Biochemist: The target is a DUF6471 domain-containing protein from Cupriavidus: MRLHCETIVAHIDTPWTRLASLTARGLLARKGCTYDELSRTLGSIGIEESPKSVELRIQRGAFRCSFFLQLVCALHADLPTALQRILDNKTTWEDACREIALAHLPEGAFSPRLSKRLEQAGIHISPTQLESRVNSGTFSFALLLQLSHVYPIPGLERFVDCSDVAKAASEADVAHP

The starting binder is a 63-residue minibinder: SAARRKRRIRRRLRRRIRKLMRRMQRAIRASGRNSPRGKEIRKRMFKAQLRFIRRMQRLERAS

Structure prediction before any mutation:
């Protein structure tokens, strides 16, 4: 009996988590990295996960922004100068994520004006929740992609096209009018 | 050969760093991630991770 299987998958699968997954898988493909190799490399930096488990995590697309940064670094991807500077000047992965999200926020970040712009872009998060997640650096890579639709995040274009971000935003509006 | 020696060096480095990371992660869990001690260990862990990443990159570049 396949009752509710389609509904369950549709409820946890969003255009943003699909884009996050696609972005990470694209990075692996570009580097010719298997999940066996990735599992070993991540293990050496303290991420203990089987090849199958890490594959499933990447396919779900709900991973933290800090995990994406660790992927980029561990796979020796060329970092934009702005991102390299952040890594050199910060002291944790979470602090680096916070700086990336905040570097080009409009004046009055976390204001009612920004919240309205986010709502108009289909991003349903309160200013208080957004501020808390961004300041802690524990937000998902999918949230970073959502924010990039509202304001520029320099360096992100190395990994994902702005047209793909716009497409994800358009698909999210249809699914959640 | 040089290729075999390089692979052996990388394997040894990976084993040593993995042990260090496990120790640091246990210490972070015991202290609490946001305690003063936990924050200090997280900073050391981040720096160690970046040093290891850069060293592995250098070994890949050397012929």
């Amino acid at each position: 009996m396949r009752l509710h299987c389609e509904t369950i998958v549709a409820h946890i699968d969003t255009p943003w988590t699909r884009l996050a997954s696609l972005t990470a898988r694209g990075l692996l493909a570009r580097k010719g990295c298997t999940y066996d190799e990735l599992s070993r490399t991540l293990g050496s930096i303290g991420i203990e996960e089987s090849p199958k488990s890490v594959e499933l995590r990447i396919q779900r697309g709900a991973f933290r922004c800090s995990f994406f940064l660790q992927l980029v670094c561990a796979l020796h991807a060329d970092l934009p100068t702005a991102l390299q500077r952040i890594l050199d000047n910060k002291t944790t992965w979470e602090d680096a994520c916070r700086e990336i999200a905040l570097a080009h926020l409009p004046e009055g970040a976390f204001s009612p004006r920004l919240s309205k712009r986010l709502e108009q872009a289909g991003i349903h998060i309160s200013p208080t929740q957004l501020e808390s997640r961004v300041n802690s650096g524990t937000f998902s890579f999918a949230l970073l992609l959502q924010l990039s639709h509202v304001y520029p995040i320099p360096g992100l274009e190395r990994f994902v096209d702005c047209s793909d971000v716009a497409k994800a935003a358009s698909e999210a509006d249809v699914a959640h009018p | 050969s040089a290729a075999r020696r390089k692979r052996r060096i990388r394997r040894r480095l990976r084993r040593r760093i993995r042990k260090l990371m496990r120790r640091m992660q246990r210490a972070i869990r015991a202290s609490g991630r946001n305690s003063p001690r936990g924050k200090e260990i997280r900073k050391r862990m981040f720096k160690a991770q970046l040093r290891f990443i850069r060293r592995m990159q250098r070994l890949e570049r050397a012929s």

How does it sit?

Structural biologist: Its first helix lies against target I45, G46 and E48. Its second runs across target T91, W93, C73, A74 and H76. All structures and outcomes here are computed predictions, not measurements. Each step alters the parent, the best design so far.

Biochemist: Binder R18 forms a salt bridge with target E48, and E60 grazes target H76. Does R18Y+E60Y improve or worsen binding?

Structural biologist: Worsens it, by prediction. Y18 meets target G43 and hydrogen-bonds to E48, while Y60 finds no lasting partner. Losing the charge pair may contribute.

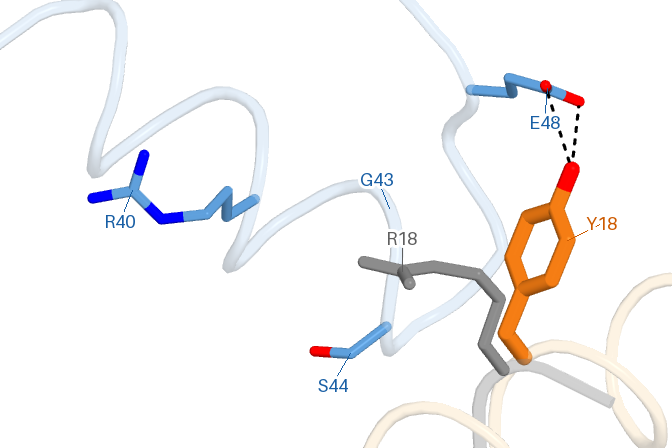
R18Y near target G43 and E48, with the old side chain gray, the new one orange and target residues blue. Dashes in these pictures mark polar contacts in a single prediction; only those that persist from model to model count as bonds in the text.

Biochemist: Binder R33 pairs with target E94, and K43 rests against target T91. Would R33K+K43L bind more strongly or weakly?

Structural biologist: More weakly, as modelled. L43 still meets T91, but K33 loses the salt bridge, and binder I53 slips off target I45 and A74.

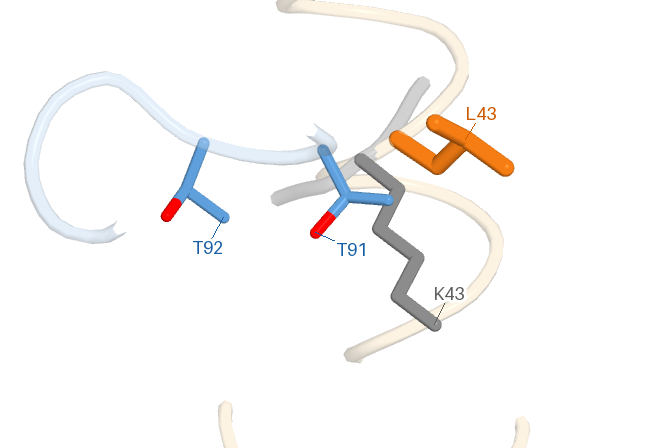
K43L beside target T91 and T92.

Biochemist: Binder M21 covers target I45 and G46, and R22 pairs with target E48. Is M21Q+R22H predicted to strengthen or weaken binding?

Structural biologist: To weaken it greatly. No reliable placement emerges. Giving up a hydrophobic contact and a charge pair together may be too costly.

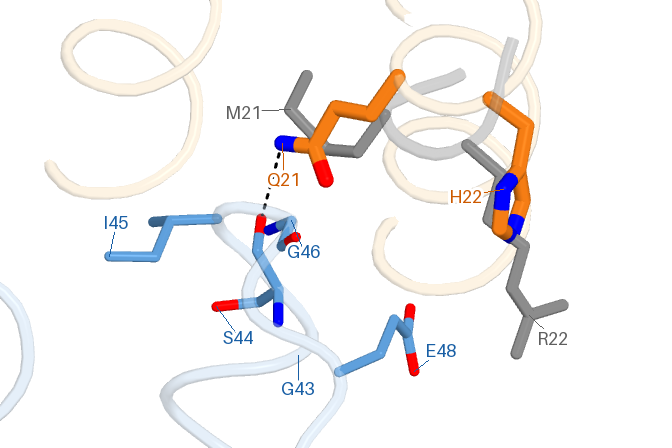
M21Q+R22H near target I45, G46 and E48.

Biochemist: Do M21N+E60A, at the residues touching target I45, G46 and H76, favour or disfavour the complex?

Structural biologist: They disfavour it in the model. N21 hydrogen-bonds to the target's S44 backbone but leaves I45, and A60 has no stable contact. Either change could be responsible.

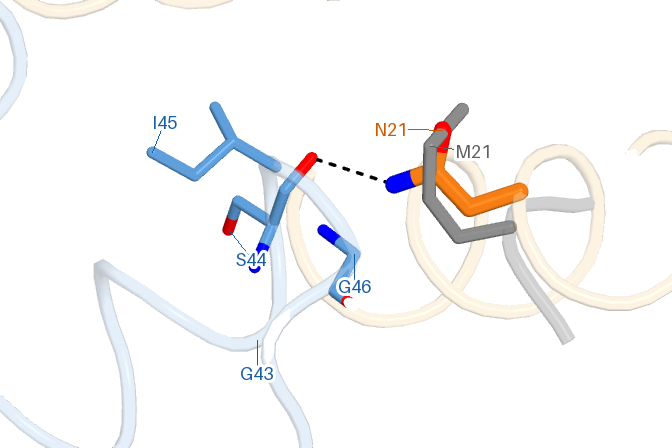
M21N beside target S44, I45 and G46.

Biochemist: Binder Q49 hydrogen-bonds to target W93 and the I45 backbone, and Q57 lies against target H76. Would Q49H+Q57N leave binding unaffected?

Structural biologist: No, predicted binding drops sharply, and the pose becomes uncertain. Histidine may fail to reproduce the glutamine amide's bridging geometry.

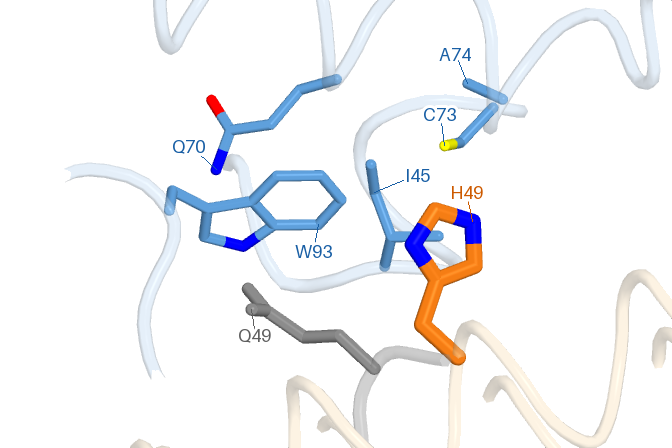
Q49H among target I45, Q70 and W93.

Biochemist: Binder I41 has no lasting target contact. Does I41L improve or worsen binding?

Structural biologist: Neither; the prediction looks neutral, so the parent stays. L41 also stays clear of the target. Binder R33 loses its bridge to target E94, which appears dispensable.

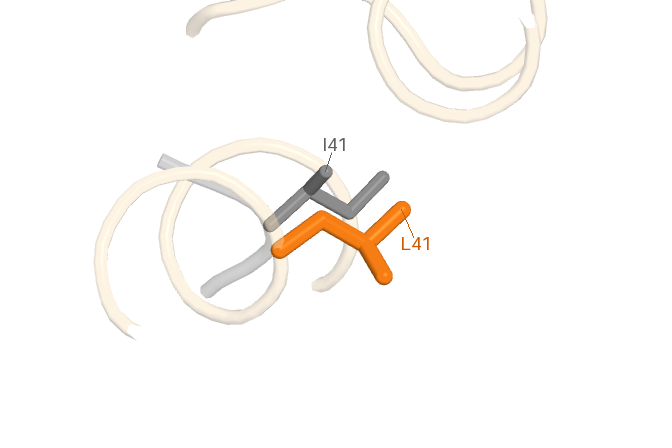
I41L, with no target residue close enough to draw.

Biochemist: Binder I17 brushes target S44, and F46 nestles among target L87, T91, T92 and W93. Is I17Y+F46I a stronger or weaker binder?

Structural biologist: Far weaker by prediction, with no dependable pose. Isoleucine may fill the ring's space poorly, though Y17 could also interfere.

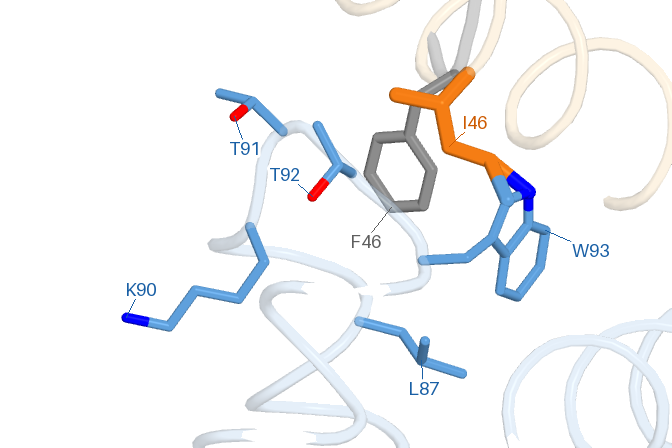
F46I amid target L87, T91, T92 and W93.

Biochemist: Is K43L alone, at the lysine against target T91, predicted to strengthen or weaken binding?

Structural biologist: To weaken it. Leucine keeps that contact, so the contacts don't explain the loss.

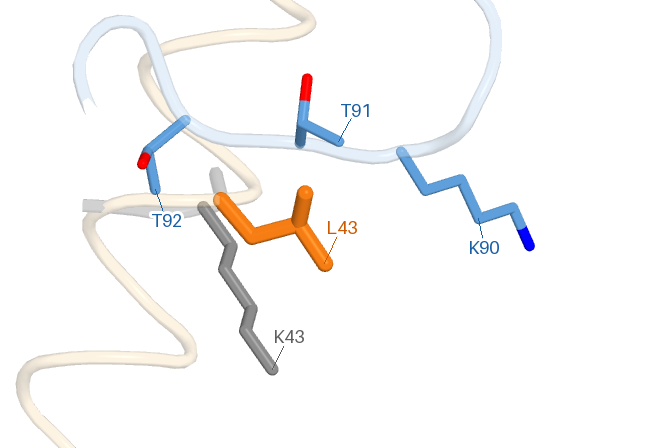
K43L near target K90, T91 and T92.

Biochemist: Back to binder M21, on target I45 and G46, and Q57, on target H76. Do M21Y+Q57R favour or disfavour the complex?

Structural biologist: Neither, as computed. Y21 adds a hydrogen bond to the target's S44 backbone, and R57 a salt bridge to target D78. Extra contacts need not bring a gain, and the parent stays.

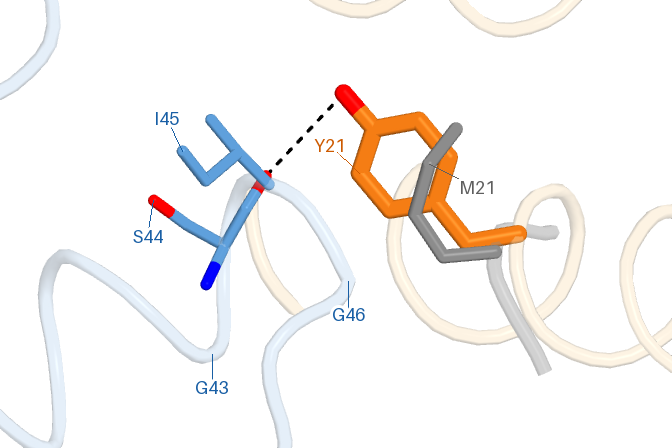
M21Y against target S44, I45 and G46.

Biochemist: Would F46Y, at the ring between target L87 and W93, leave binding unaffected?

Structural biologist: No, predicted binding rises, and this becomes the parent. Y46 lies against target K90 through W93 and hydrogen-bonds to the L87 backbone. The hydroxyl probably anchors a ring that already fits.

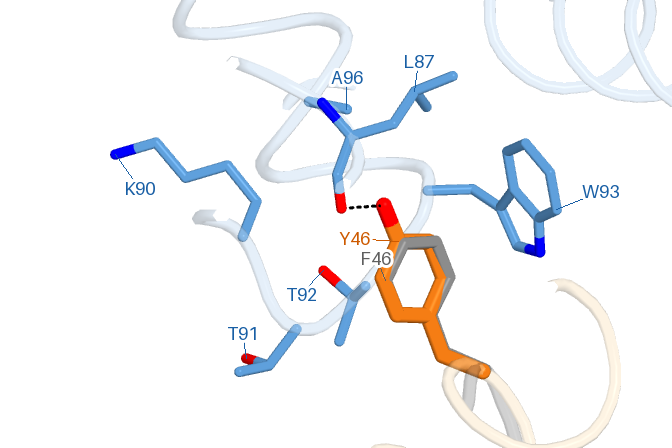
F46Y among target L87, K90, T91 and W93.

Biochemist: With that tyrosine bonded to target L87, and binder I17 skimming target S44, does I17G+Y46E improve or worsen binding?

Structural biologist: Worsens it greatly, in the model. E46 loses the L87 bond and sits near target E94, where like charges probably repel. G17 still skims S44, but glycine may loosen the helix.

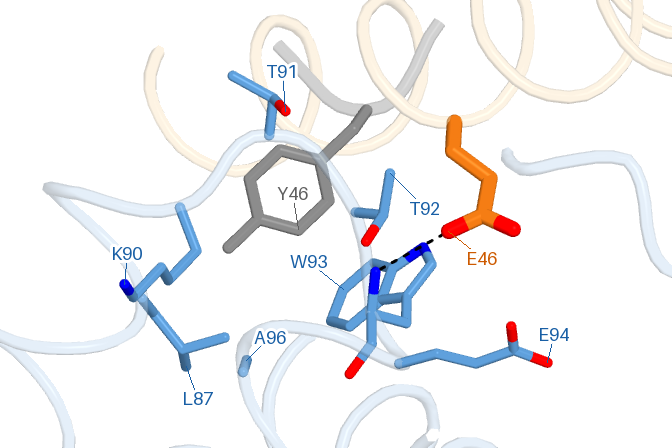
Y46E near target L87, W93 and E94.

Biochemist: Binder Y46 sits by target L87 and W93, and I53 contacts target I45, C73 and A74. Is Y46K+I53Q stronger or weaker?

Structural biologist: Much weaker, by prediction, with no trustworthy placement. Both positions face largely nonpolar surface, which these polar side chains probably suit poorly.

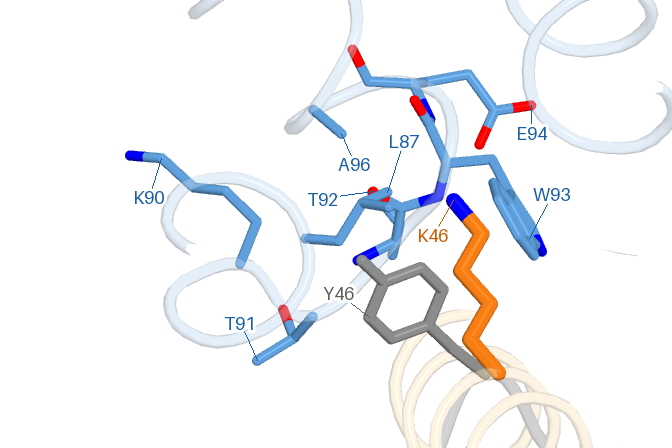
Y46K laid onto the earlier design's pose, near target L87, T91 and W93.

Biochemist: Is I17M+I53F, at the residues by target S44 and the I45, C73 and A74 patch, predicted to strengthen or weaken binding?

Structural biologist: To strengthen it, giving a new parent. M17 settles against S44, and F53 covers the patch while also reaching target W93. Fuller hydrophobic packing plausibly helps, though the changes' shares can't be separated.

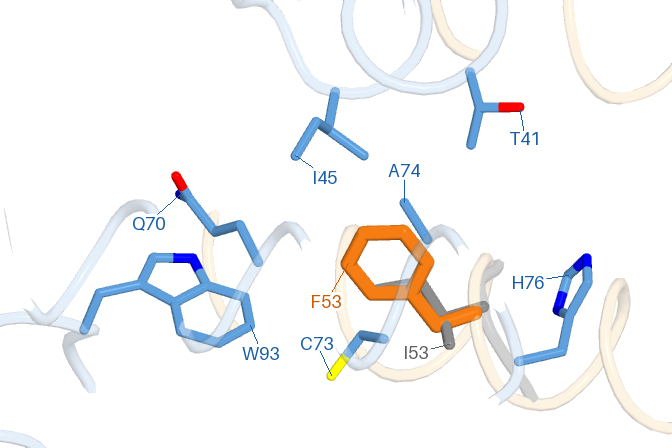
I53F among target I45, C73, A74 and W93.

Biochemist: Binder Q49 still links target I45 and W93, while Q57 now hydrogen-bonds to target D78. Do Q49Y+Q57H favour or disfavour the complex?

Structural biologist: They are predicted to disfavour it. Y49 bonds to the target's Q70 backbone, and H57 leans on target H76. The glutamines' original hydrogen bonds are gone, which may outweigh those gains.

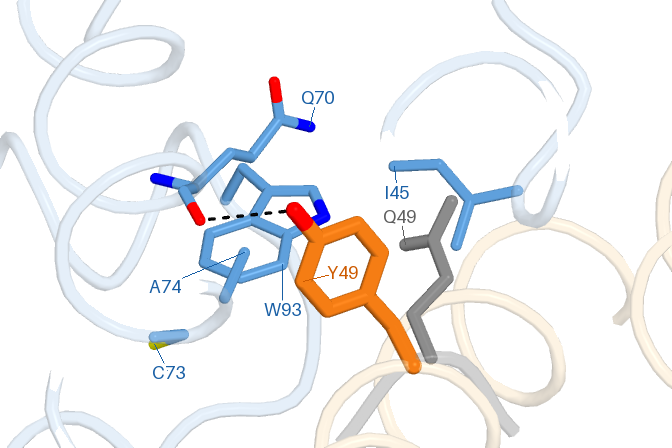
Q49Y near target I45, Q70 and W93.

Biochemist: Binder M21 covers target I45 and G46, and R42 now just grazes target T91. Would M21N+R42Q leave binding unaffected?

Structural biologist: No, computed binding rises, and both changes enter the parent. N21 touches I45 and hydrogen-bonds to its backbone, while Q42 remains peripheral. M21N earlier bonded to S44 in a losing pair, so its value may depend on context, or Q42 may contribute.

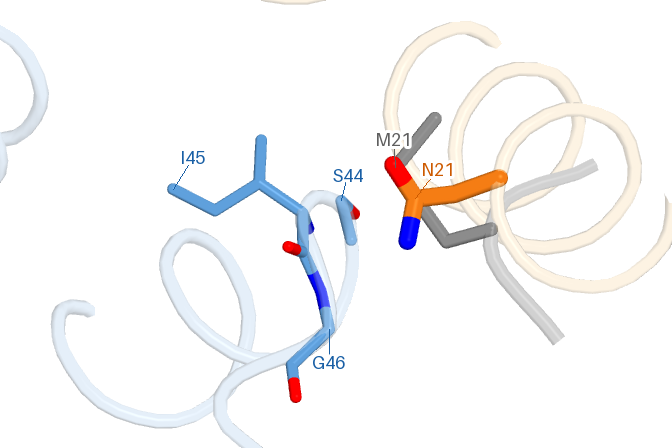
M21N beside target S44, I45 and G46.

Biochemist: Binder Q57 hydrogen-bonds to target D78 and the H76 backbone. Does Q57R improve or worsen binding?

Structural biologist: Neither, as modelled, so Q57 stays. R57 merely rests against H76, suggesting those bonds are not decisive.

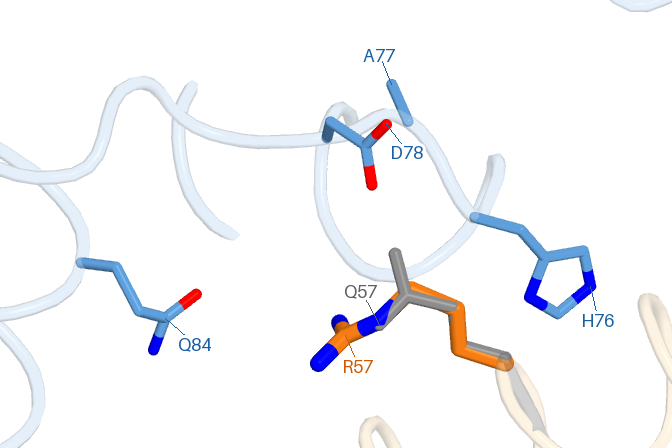
Q57R near target H76 and D78.

Biochemist: Binder Y46 bonds to target L87 and lies along K90 through W93. Is Y46W stronger or weaker?

Structural biologist: Far weaker, by prediction. W46 touches the same residues but loses the hydrogen bond, and binder N21 and K47 lose bonds to the target backbone. Phenylalanine managed without a hydroxyl, so the larger ring probably disturbs the fit.

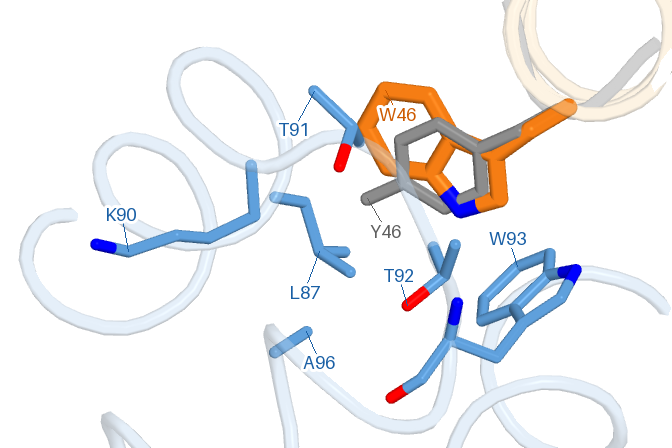
Y46W among target L87, K90, T91 and W93.

Biochemist: Binder R18 now only brushes target G43, S44 and E48, and L50 lies against target L87 and W93. Is R18K+L50E predicted to strengthen or weaken binding?

Structural biologist: To weaken it severely, leaving no credible pose. Placing a carboxylate against that hydrophobic surface seems the likelier cause, though it isn't isolated.

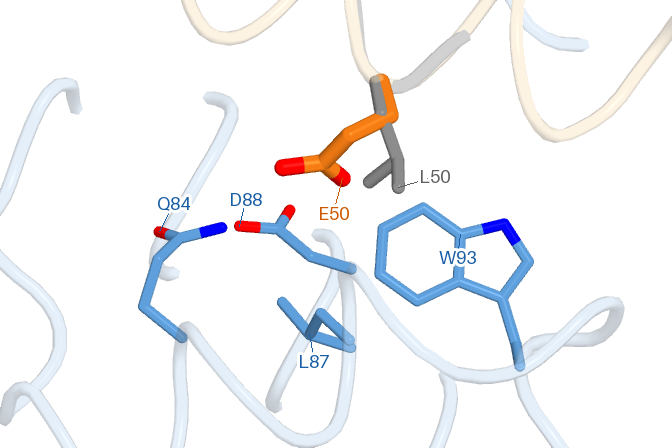
L50E laid onto the earlier design's pose, near target L87, D88 and W93.

Biochemist: Which design comes out best?

Structural biologist: The one carrying I17M+M21N+R42Q+F46Y+I53F: SAARRKRRIRRRLRRRMRKLNRRMQRAIRASGRNSPRGKEIQKRMYKAQLRFFRRMQRLERAS

It is predicted to bind far better than the start, with a confidently modelled interface.

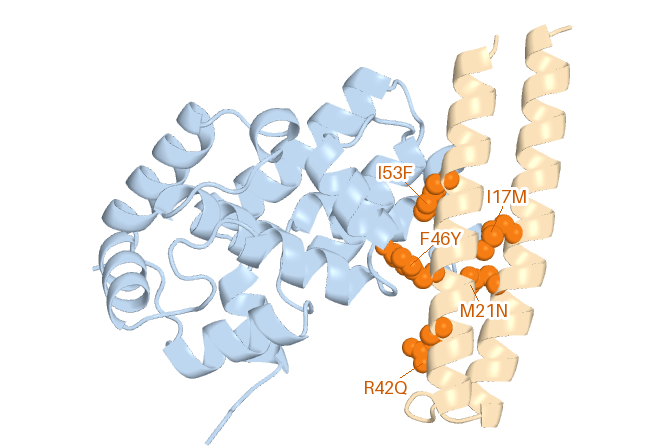
The final complex, with the target pale blue, the binder pale orange and side chains differing from the start as orange spheres.

Biochemist: So what does this target want?

Structural biologist: The predictions favour a hydrophobic centre on the binder's second helix, around target W93. Position 46 has the clearest preference, a tyrosine whose hydroxyl can reach the target's L87 backbone. Leucine at 50 and phenylalanine at 53 extend the packing, and glutamine at 49 links target I45 and W93.

On the binder's first helix, methionine at 17 and asparagine at 21 suit target S44 and I45, though each arrives with another change. Around the rim, binder R10, R14, R22, R54 and R61 pair with the target's acidic residues. Position 43 prefers lysine to leucine, while 41 tolerates leucine and 57 arginine.

The predictions argue against tryptophan at 46 and, from paired changes only, against nonaromatic residues there, charged or polar ones at 50 and 53, and rings at 49.